# Designing a minibinder against a HEPN domain-containing protein

This site on a HEPN domain-containing protein asks a binder to handle several kinds of chemistry at once. Helices present charged side chains beside aromatic and aliphatic ones, while neighboring proline-rich loops offer nonpolar surface edged with backbone polar groups. A 94-residue helical minibinder must cover the greasy parts without leaving buried polar groups unpaired.

Target sequence: MKAEPLHEGKRWMTQAEYDLKDAEFTFKGKRYNLTCFLAQQSAEKALKAFLYSKGAEQVWGHSVAELCEEAIKIDEIFKKLKSEAAPLDKFYIPTRYPNGLPGGIPAEAFDKYDAERGLEMAKRVINFIKEKLGEE

Starting binder: MSEEEKLEEKANELLEEVLGEIEDVRDEEMEKEEPNEAVLFLVIVYMGKLARIFIDYFSGKISVSQYVNSIKNARKQFREDKEVAEELFEKRKQ

Predicted complex (target, then binder):
């Protein structure tokens, strides 16, 4: 049975909030690479939560910037969110290189500064989406 | 062969060993029905870090001692991050 849009959105939002809690946990443990990964995952899932809550059937992709572009089609206020949160895409790295080298320029390990910025952006996305879901 | 050249050879052997360990982790994870994406992320990040360490040494930015120590530190950090990633993953499977 196909889930109702609001129920699907809440399911994704719950997952986004878990990722944010894990990002905060790993930050306190000084695991900054994991913090950055989880911050991006949190924001990605929160944006998917919004889109599903508005009736989207299949939301593909992992880019915060691209997901914001889809949200802008529904509400232009997401232009501001996009400018603030798009840098999280620095922390999304495709993991489909099963037997090859990572593509392009080597990724660098992330530090505390990267993690602090990632957490700030993820929290901003989470809070923004919570407000939008609560306006329904 | 100089002491510095002998240390460089040892460092390059260590680098190969650490890269192999990371590749083995990647290969093992990819065989699972539900791969841990955080672990796969760490594989990419640490392979990149090791590549940067190599480039820094051969471009003259760090000494052979720093080269060896950076490789050892990267391996330690990878193992520690991987352990945390696995703990978080298992917590979610309940």
């Amino acid at each position: 049975m196909k889930a109702e849009p609001l129920h699907e959105g809440k399911r994704w939002m719950t997952q986004a909030e878990y990722d944010l809690k894990d990002a905060e946990f790993t930050f306190k443990g000084k695991r900054y690479n994991l913090t950055c990964f989880l911050a991006q995952q949190s924001a990605e899932k929160a944006l998917k939560a919004f889109l599903y809550s508005k009736g989207a059937e299949q939301v593909w992709g992992h880019s915060v910037a691209e997901l914001c572009e889809e949200a802008i089609k529904i509400d232009e206020i997401f232009k501001k969110l996009k400018s603030e949160a798009a840098p999280l895409d620095k922390f999304y790295i495709p993991t489909r290189y099963p037997n090859g080298l990572p593509g392009g320029i080597p990724a660098e390990a992330f530090d505390k500064y990267d993690a602090e910025r990632g957490l700030e952006m993820a929290k901003r996305v989470i809070n923004f989406i919570k407000e939008k879901l609560g306006e329904e | 062969m100089s002491e510095e050249e002998k240390l460089e050879e040892k460092a390059n052997e260590l680098l190969e060993e650490v890269l192999g360990e990371i590749e083995d982790v990647r290969d093992e994870e990819m065989e699972k029905e539900e791969p841990n994406e955080a672990v796969l992320f760490l594989v990419i990040v640490y392979m990149g870090k090791l590549a940067r360490i190599f480039i820094d040494y051969f471009s003259g930015k760090i000494s052979v001692s720093q080269y060896v120590n950076s490789i050892k530190n990267a391996r330690k950090q990878f193992r520690e991050d991987k352990e945390v990633a696995e703990e978080l993953f298992e917590k979610r499977k309940q």

None of these binders has been made or assayed, and all structures and binding effects are predictions. Each mutant is built on and compared with the parent, the best design up to that point. Substituted residues belong to the binder, and the residues they contact belong to the target.

## Facing the target's helices

The first mutant is D81S, in helix 3, where Asp81 forms a salt bridge with target Arg31 and a hydrogen bond to Asn33. It is predicted to impair binding severely. No reliable pose emerges, probably because serine lacks the charge and reach to serve both partners.

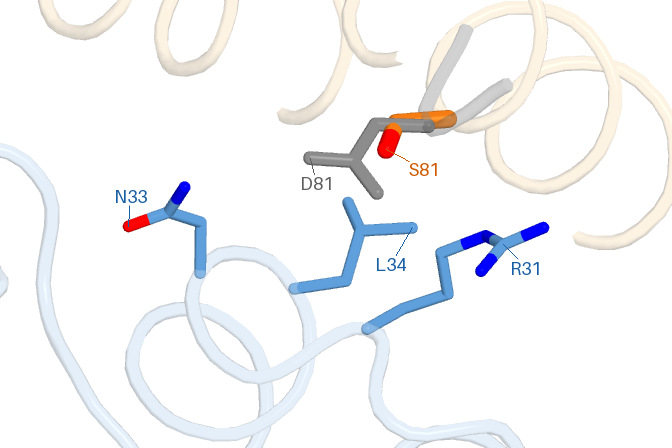
D81S near target Arg31, Asn33 and Leu34, with the old side chain gray, the new one orange and target residues blue. Dashes in these pictures mark polar contacts in a single prediction; the description keeps to bonds found in a majority of the models.

F41W and V45L come together in helix 2. Phe41 rests against target Asn33, Phe37, Ile93 and Phe110, and Val45 against Ala109 and Phe110. The modelled interface improves, and this mutant becomes the parent. Trp41 keeps those four contacts and adds a hydrogen bond to the backbone of target Phe91, which a phenyl ring cannot donate. Leu45 reaches target Asn33 and Ile93 instead. Either change could account for the gain.

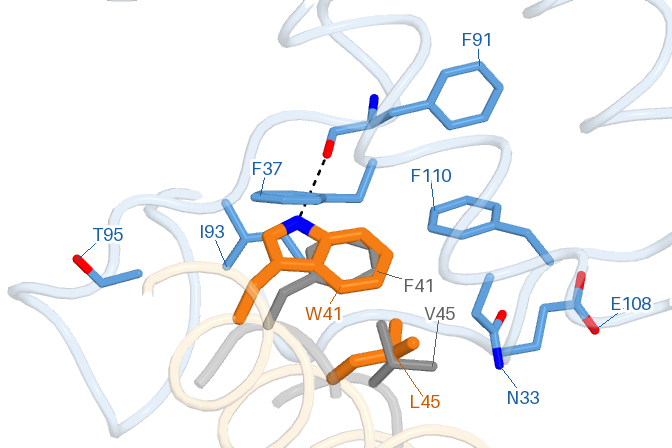
F41W and V45L among target Asn33, Phe37, Phe91, Ile93 and Phe110.

The next mutant pairs E37S with R92Y. Glu37, in helix 2, only grazes target Phe37 and Thr95, whereas Arg92, in helix 3, lies on Tyr18 and forms salt bridges with Asp19 and Asp22, despite the like charge of target Lys45 nearby. The pair is computed to be strongly unfavorable. Ser37 stays marginal, and Tyr92 contacts Tyr18 and hydrogen-bonds to Asp22. The lost salt bridges are the likelier cause.

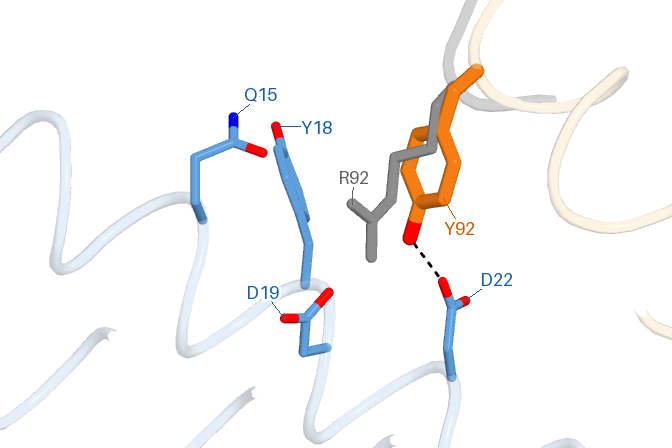
R92Y beside target Tyr18, Asp19 and Asp22.

## Helix 2 and the target's loops

I44F replaces a helix 2 residue lying on target Ile93 and Thr95, and K91I a helix 3 residue that brushes Asp22. The modelled interface deteriorates sharply. Phe44 meets target Ile93, Leu101 and Pro106, while Ile91 finds no lasting partner. Binder Trp41 and Asp81 both lose hydrogen bonds, suggesting that the larger ring disturbs the fit around it.

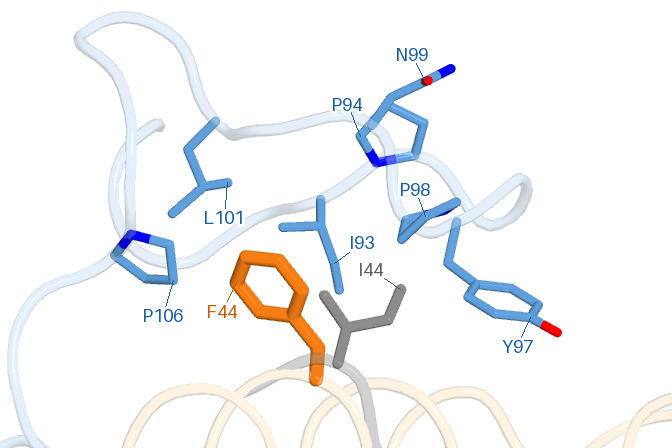
I44F with target Ile93, Leu101 and Pro106.

Farther along helix 2 come K49I and D56Y. Lys49 makes only glancing contact with target Ala109, and Asp56 has no stable partner. Together they are predicted to be beneficial, and both are carried forward. The binder settles into a shifted pose, with Ile49 on target Pro98 and Ala109 and Tyr56 on Leu101 and Pro102. Binder Trp41 and Leu45 gain target Pro94, while some contacts with Ile93 and Thr95 lapse. Covering nonpolar loop surface plausibly pays more than two largely idle charges did.

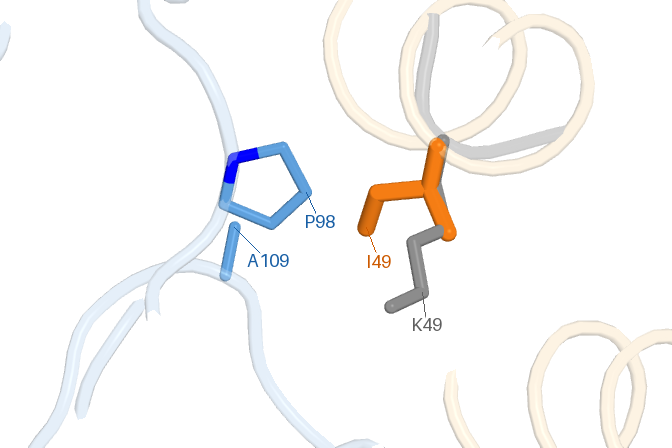
K49I near target Pro98 and Ala109, with the old binder superposed on the new pose.

In Q77I, the outgoing helix 3 glutamine hydrogen-bonds to target Arg31 and touches Ala107. This substitution is predicted to improve binding and joins the parent. Ile77 sits against target Ala107 and Glu108, and binder Tyr46 gains a hydrogen bond to the Ala107 backbone. Closer seating of this loop seems to outweigh the lost bond to Arg31, which binder Glu80 and Asp81 still engage.

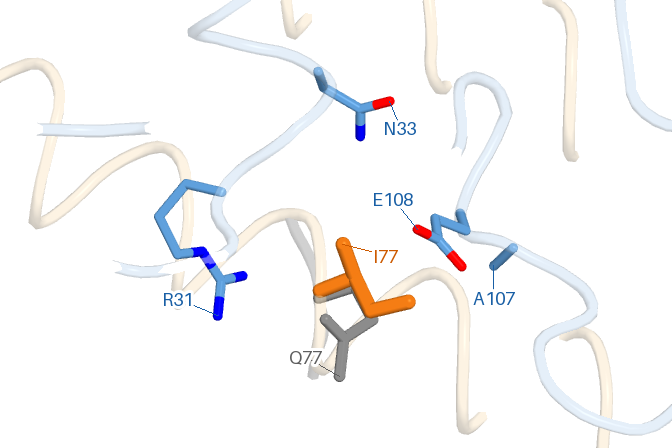
Q77I with target Arg31, Ala107 and Glu108.

W41F and Y56D restore two starting residues. In the parent, Trp41 packs against target Asn33, Phe37 and Phe110 and hydrogen-bonds to the backbone at Phe91 and Tyr92. Tyr56 covers target Gly100 and Leu101 and bonds to the Gly100 backbone. The reversion is computed to be unfavorable. Phe41 still packs, but Asp56 loses touch, those backbone bonds disappear and the pose moves. This supports the value of the two polar aromatics without separating their contributions.

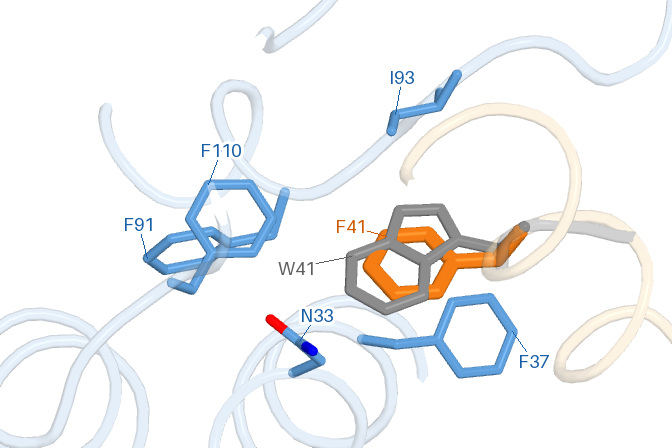
W41F among target Asn33, Phe37, Phe91, Ile93 and Phe110, with the old binder superposed on the new pose.

## Along helix 3

D81G is combined with R92M. Asp81 now touches target Leu34 as well as Arg31 and Asn33, and Arg92 retains Tyr18, Asp19 and Asp22. This mutant is predicted to be highly deleterious. It yields no trustworthy pose, consistent with removing salt bridges at two separate sites.

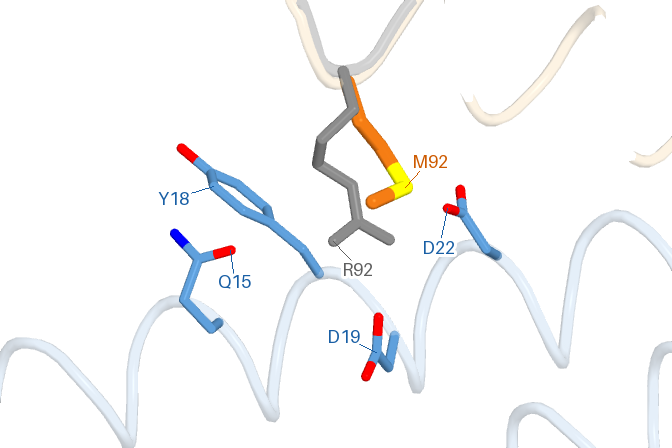
R92M near target Tyr18, Asp19 and Asp22, with the mutant superposed on the parent's pose.

S70T adds a methyl group to a serine that just reaches target Ala107. The change is predicted to be neutral, so the parent stands. Thr70 only skims target Pro106 and Ala107, apparently too peripheral to matter.

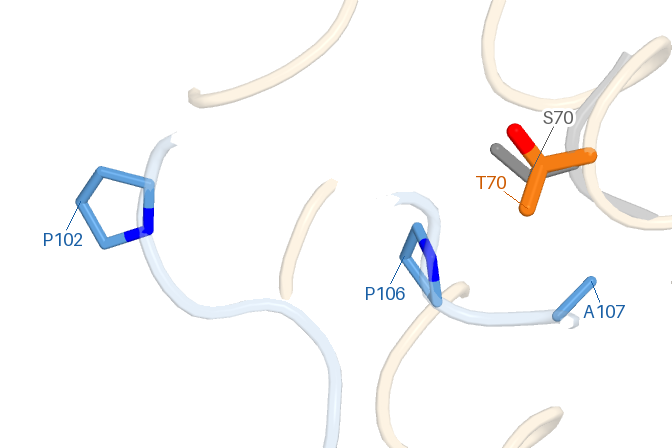
S70T beside target Pro106 and Ala107.

D81H puts an imidazole in place of the carboxylate that engages target Arg31 and Asn33 next to Leu34. The modelled interface deteriorates drastically, leaving no dependable pose. Histidine can form hydrogen bonds but, like serine and glycine, offers Arg31 no negative charge, which is probably what this position requires.

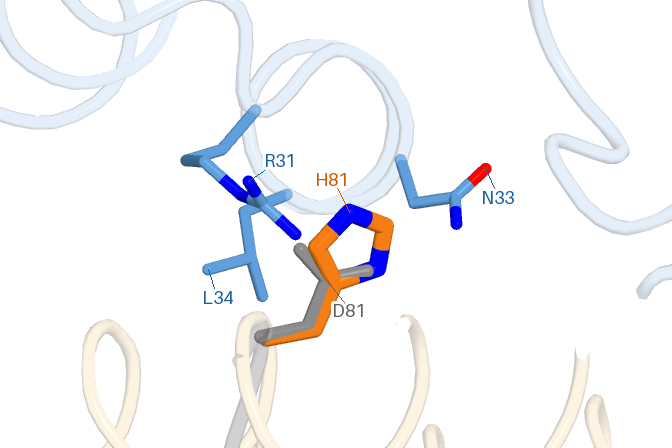
D81H near target Arg31, Asn33 and Leu34, with the mutant superposed on the parent's pose.

R92I alters only the arginine that spans target Tyr18, Asp19 and Asp22. It is predicted to impair binding greatly. Ile92 scarcely reaches Asp22, the pose shifts, and distant binder residues Leu45 and Tyr46 lose loop contacts. With no second substitution involved, this is the clearest evidence that the acidic patch favors a long, positive side chain.

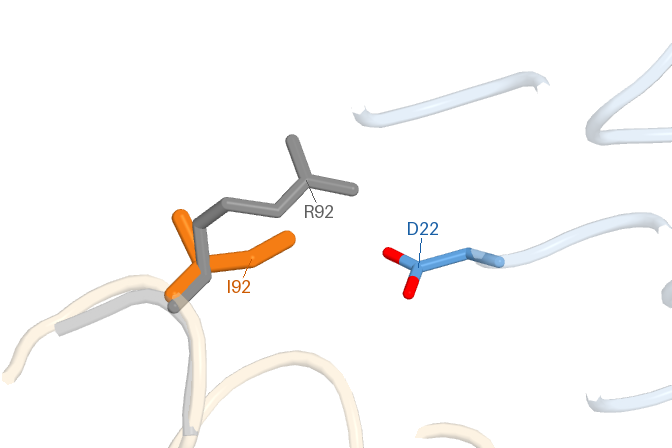
R92I beside target Asp22, with the old binder superposed on the new pose.

## Across the helical face and loop rim

I62F changes a binder loop residue resting on target Leu101, and A85G a helix 3 residue resting on Leu34. The combination is computed to be unfavorable. Phe62 contacts target Pro106 instead, Gly85 almost loses Leu34, and binder Arg52 lets go of Tyr97 and Pro98. Small gains elsewhere apparently fail to compensate, and glycine may also weaken the helix.

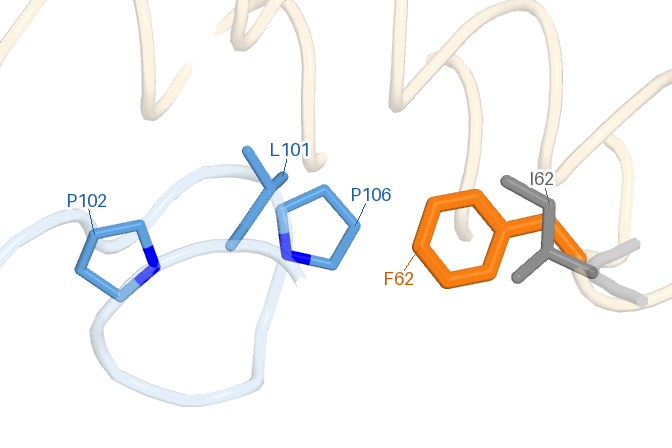
I62F with target Leu101, Pro102 and Pro106.

L45A accompanies a second use of R92Y. Leu45 touches target Asn33, Pro94 and Ala109, while Arg92 holds Tyr18 and the two aspartates. The modelled interface deteriorates markedly. Ala45 keeps only Pro94, and Tyr92 again trades two salt bridges for a hydrogen bond to Asp22. Losing the arginine could suffice, so the cost of trimming Leu45 is unclear.

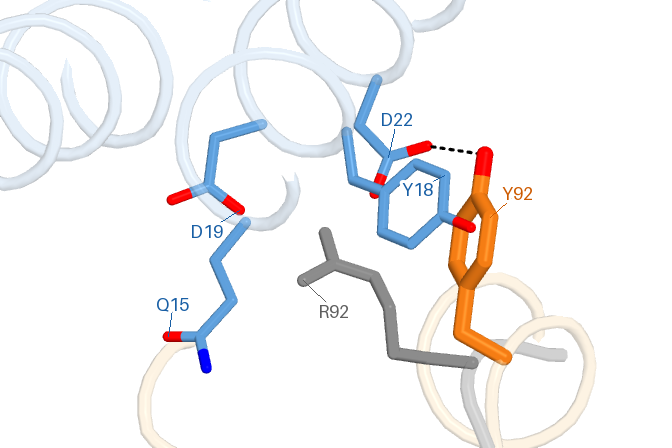
R92Y with target Tyr18, Asp19 and Asp22.

I49Y and I62M replace two isoleucines, the first lying on target Tyr97 and Ala109, the second on Leu101. They are predicted to be strongly deleterious. Tyr49 lies against target Pro98, Ile105 and Pro106, and Met62 makes no persistent contact. The ring may be too large for the isoleucine's niche, though losing the Leu101 contact could also matter.

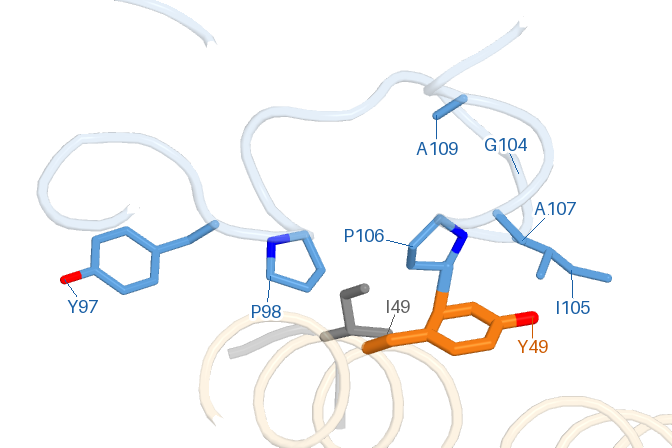
I49Y among target Tyr97, Pro98, Ile105, Pro106 and Ala109.

The following mutant carries A38D and E80I. Ala38, in helix 2, sits against target Phe37, and Glu80, in helix 3, forms a salt bridge with Arg31. A large loss of binding is predicted. Asp38 hovers by target Leu34, Phe37 and Leu38, Ile80 merely leans on Arg31, and the pose shifts. A charge beside a hydrophobic patch and a broken ion pair are both plausible penalties.

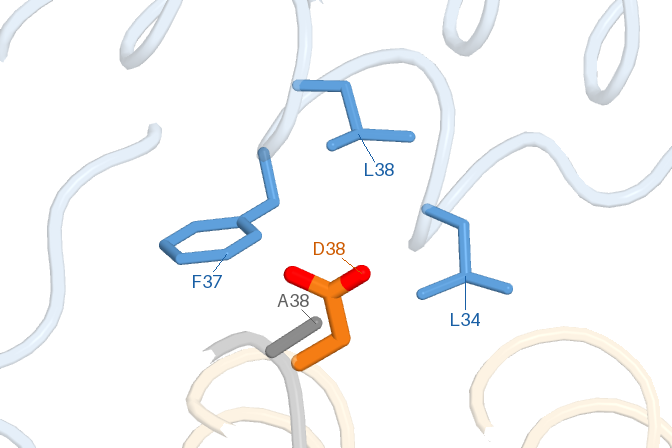
A38D facing target Leu34, Phe37 and Leu38.

## The margins of helices 2 and 3

E37Q removes the charge from a side chain that lightly touches target Phe37 and Gln41. Predicted binding is essentially unchanged, and the substitution is not kept. Gln37 still only brushes Phe37. The charge here seems dispensable, which further implicates R92Y in the earlier E37S mutant.

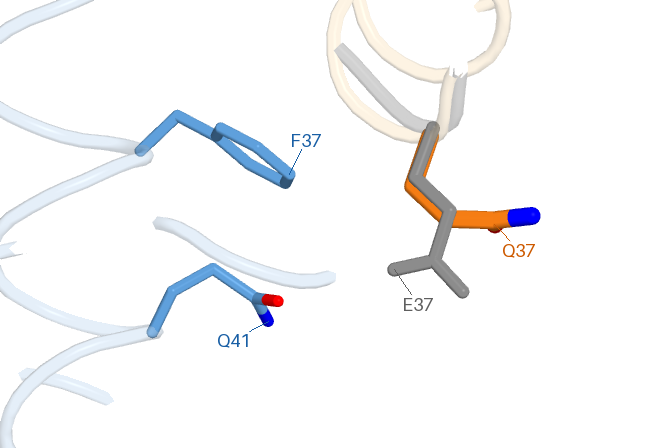
E37Q beside target Phe37 and Gln41.

S70I and A74I enlarge two helix 3 residues that each graze target Ala107. The modelled interface deteriorates. Neither isoleucine gains a steady contact, and binder Tyr46 and Ile77 both lose their hold on Ala107. The added bulk may nudge this loop away.

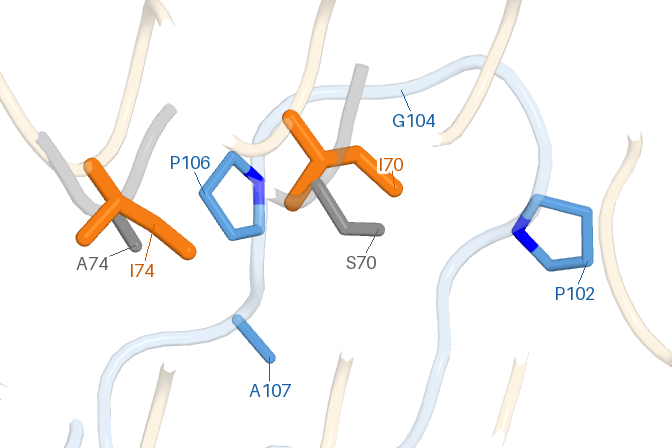
S70I and A74I near target Pro106 and Ala107.

I44Y replaces a helix 2 isoleucine that, in this parent, only just meets target Pro94. It is predicted to impair binding. Tyr44 reaches target Ile105 and the pose shifts, gaining contacts with Ile93 and Thr95 but breaking those of binder Leu45 with Pro94 and Ala109 and of Tyr46 with Ala107. As with phenylalanine, a ring here appears to disrupt its neighbors' interactions.

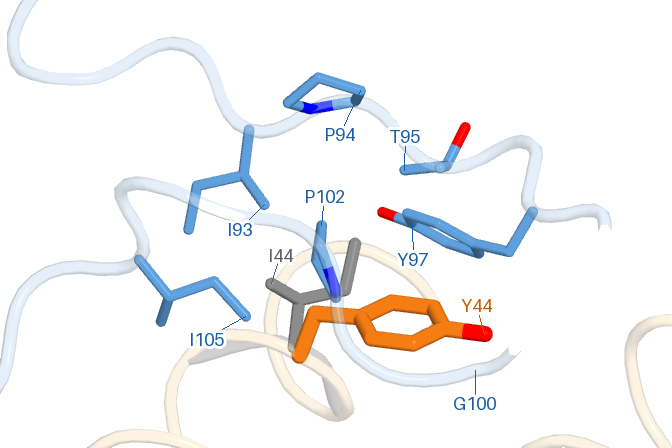
I44Y among target Ile93, Pro94, Thr95 and Ile105, with the old binder superposed on the new pose.

## What the target favors

The best design carries F41W, V45L, K49I, D56Y and Q77I. Its interface is modelled with confidence and is computed to be far more favorable than the starting one.

Final binder: MSEEEKLEEKANELLEEVLGEIEDVRDEEMEKEEPNEAVLWLVILYMGILARIFIYYFSGKISVSQYVNSIKNARKIFREDKEVAEELFEKRKQ

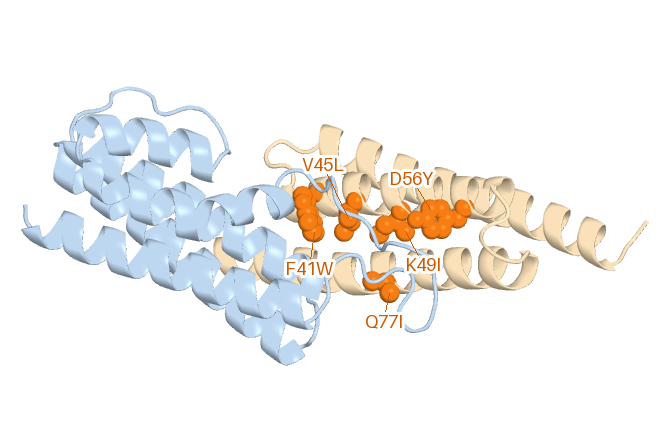
The final complex, with the target pale blue, the binder pale orange and side chains that differ from the start as orange spheres.

The predictions favor two charged anchors on binder helix 3: Asp81, supported by Glu80, facing target Arg31 and Asn33, and Arg92 facing Asp19 and Asp22. Every mutant replacing Asp81 or Arg92 is predicted to bind far worse. Between them, binder Val84, Ala85 and Leu88 provide nonpolar cover for target Leu34 and Phe25.

On helix 2, the models favor aromatics that both pack and hydrogen-bond to target backbone, namely Trp41, Tyr46 and Tyr56, with Arg52 adding bonds to target Pro98 and Asn99. Medium-sized aliphatic side chains at binder positions 45, 49, 62 and 77 suit the target's loops. Of the retained substitutions, only Q77I is assessed alone.

The predictions argue against neutralizing either anchor or placing a ring at binder position 44. Less certainly, because the evidence comes from paired substitutions, they disfavor a ring at 49, an acid at 38, glycine at 85, replacing Ile62, and bulky side chains at 70 and 74. Conservative changes at binder positions 37 and 70 appear tolerated but bring no predicted gain.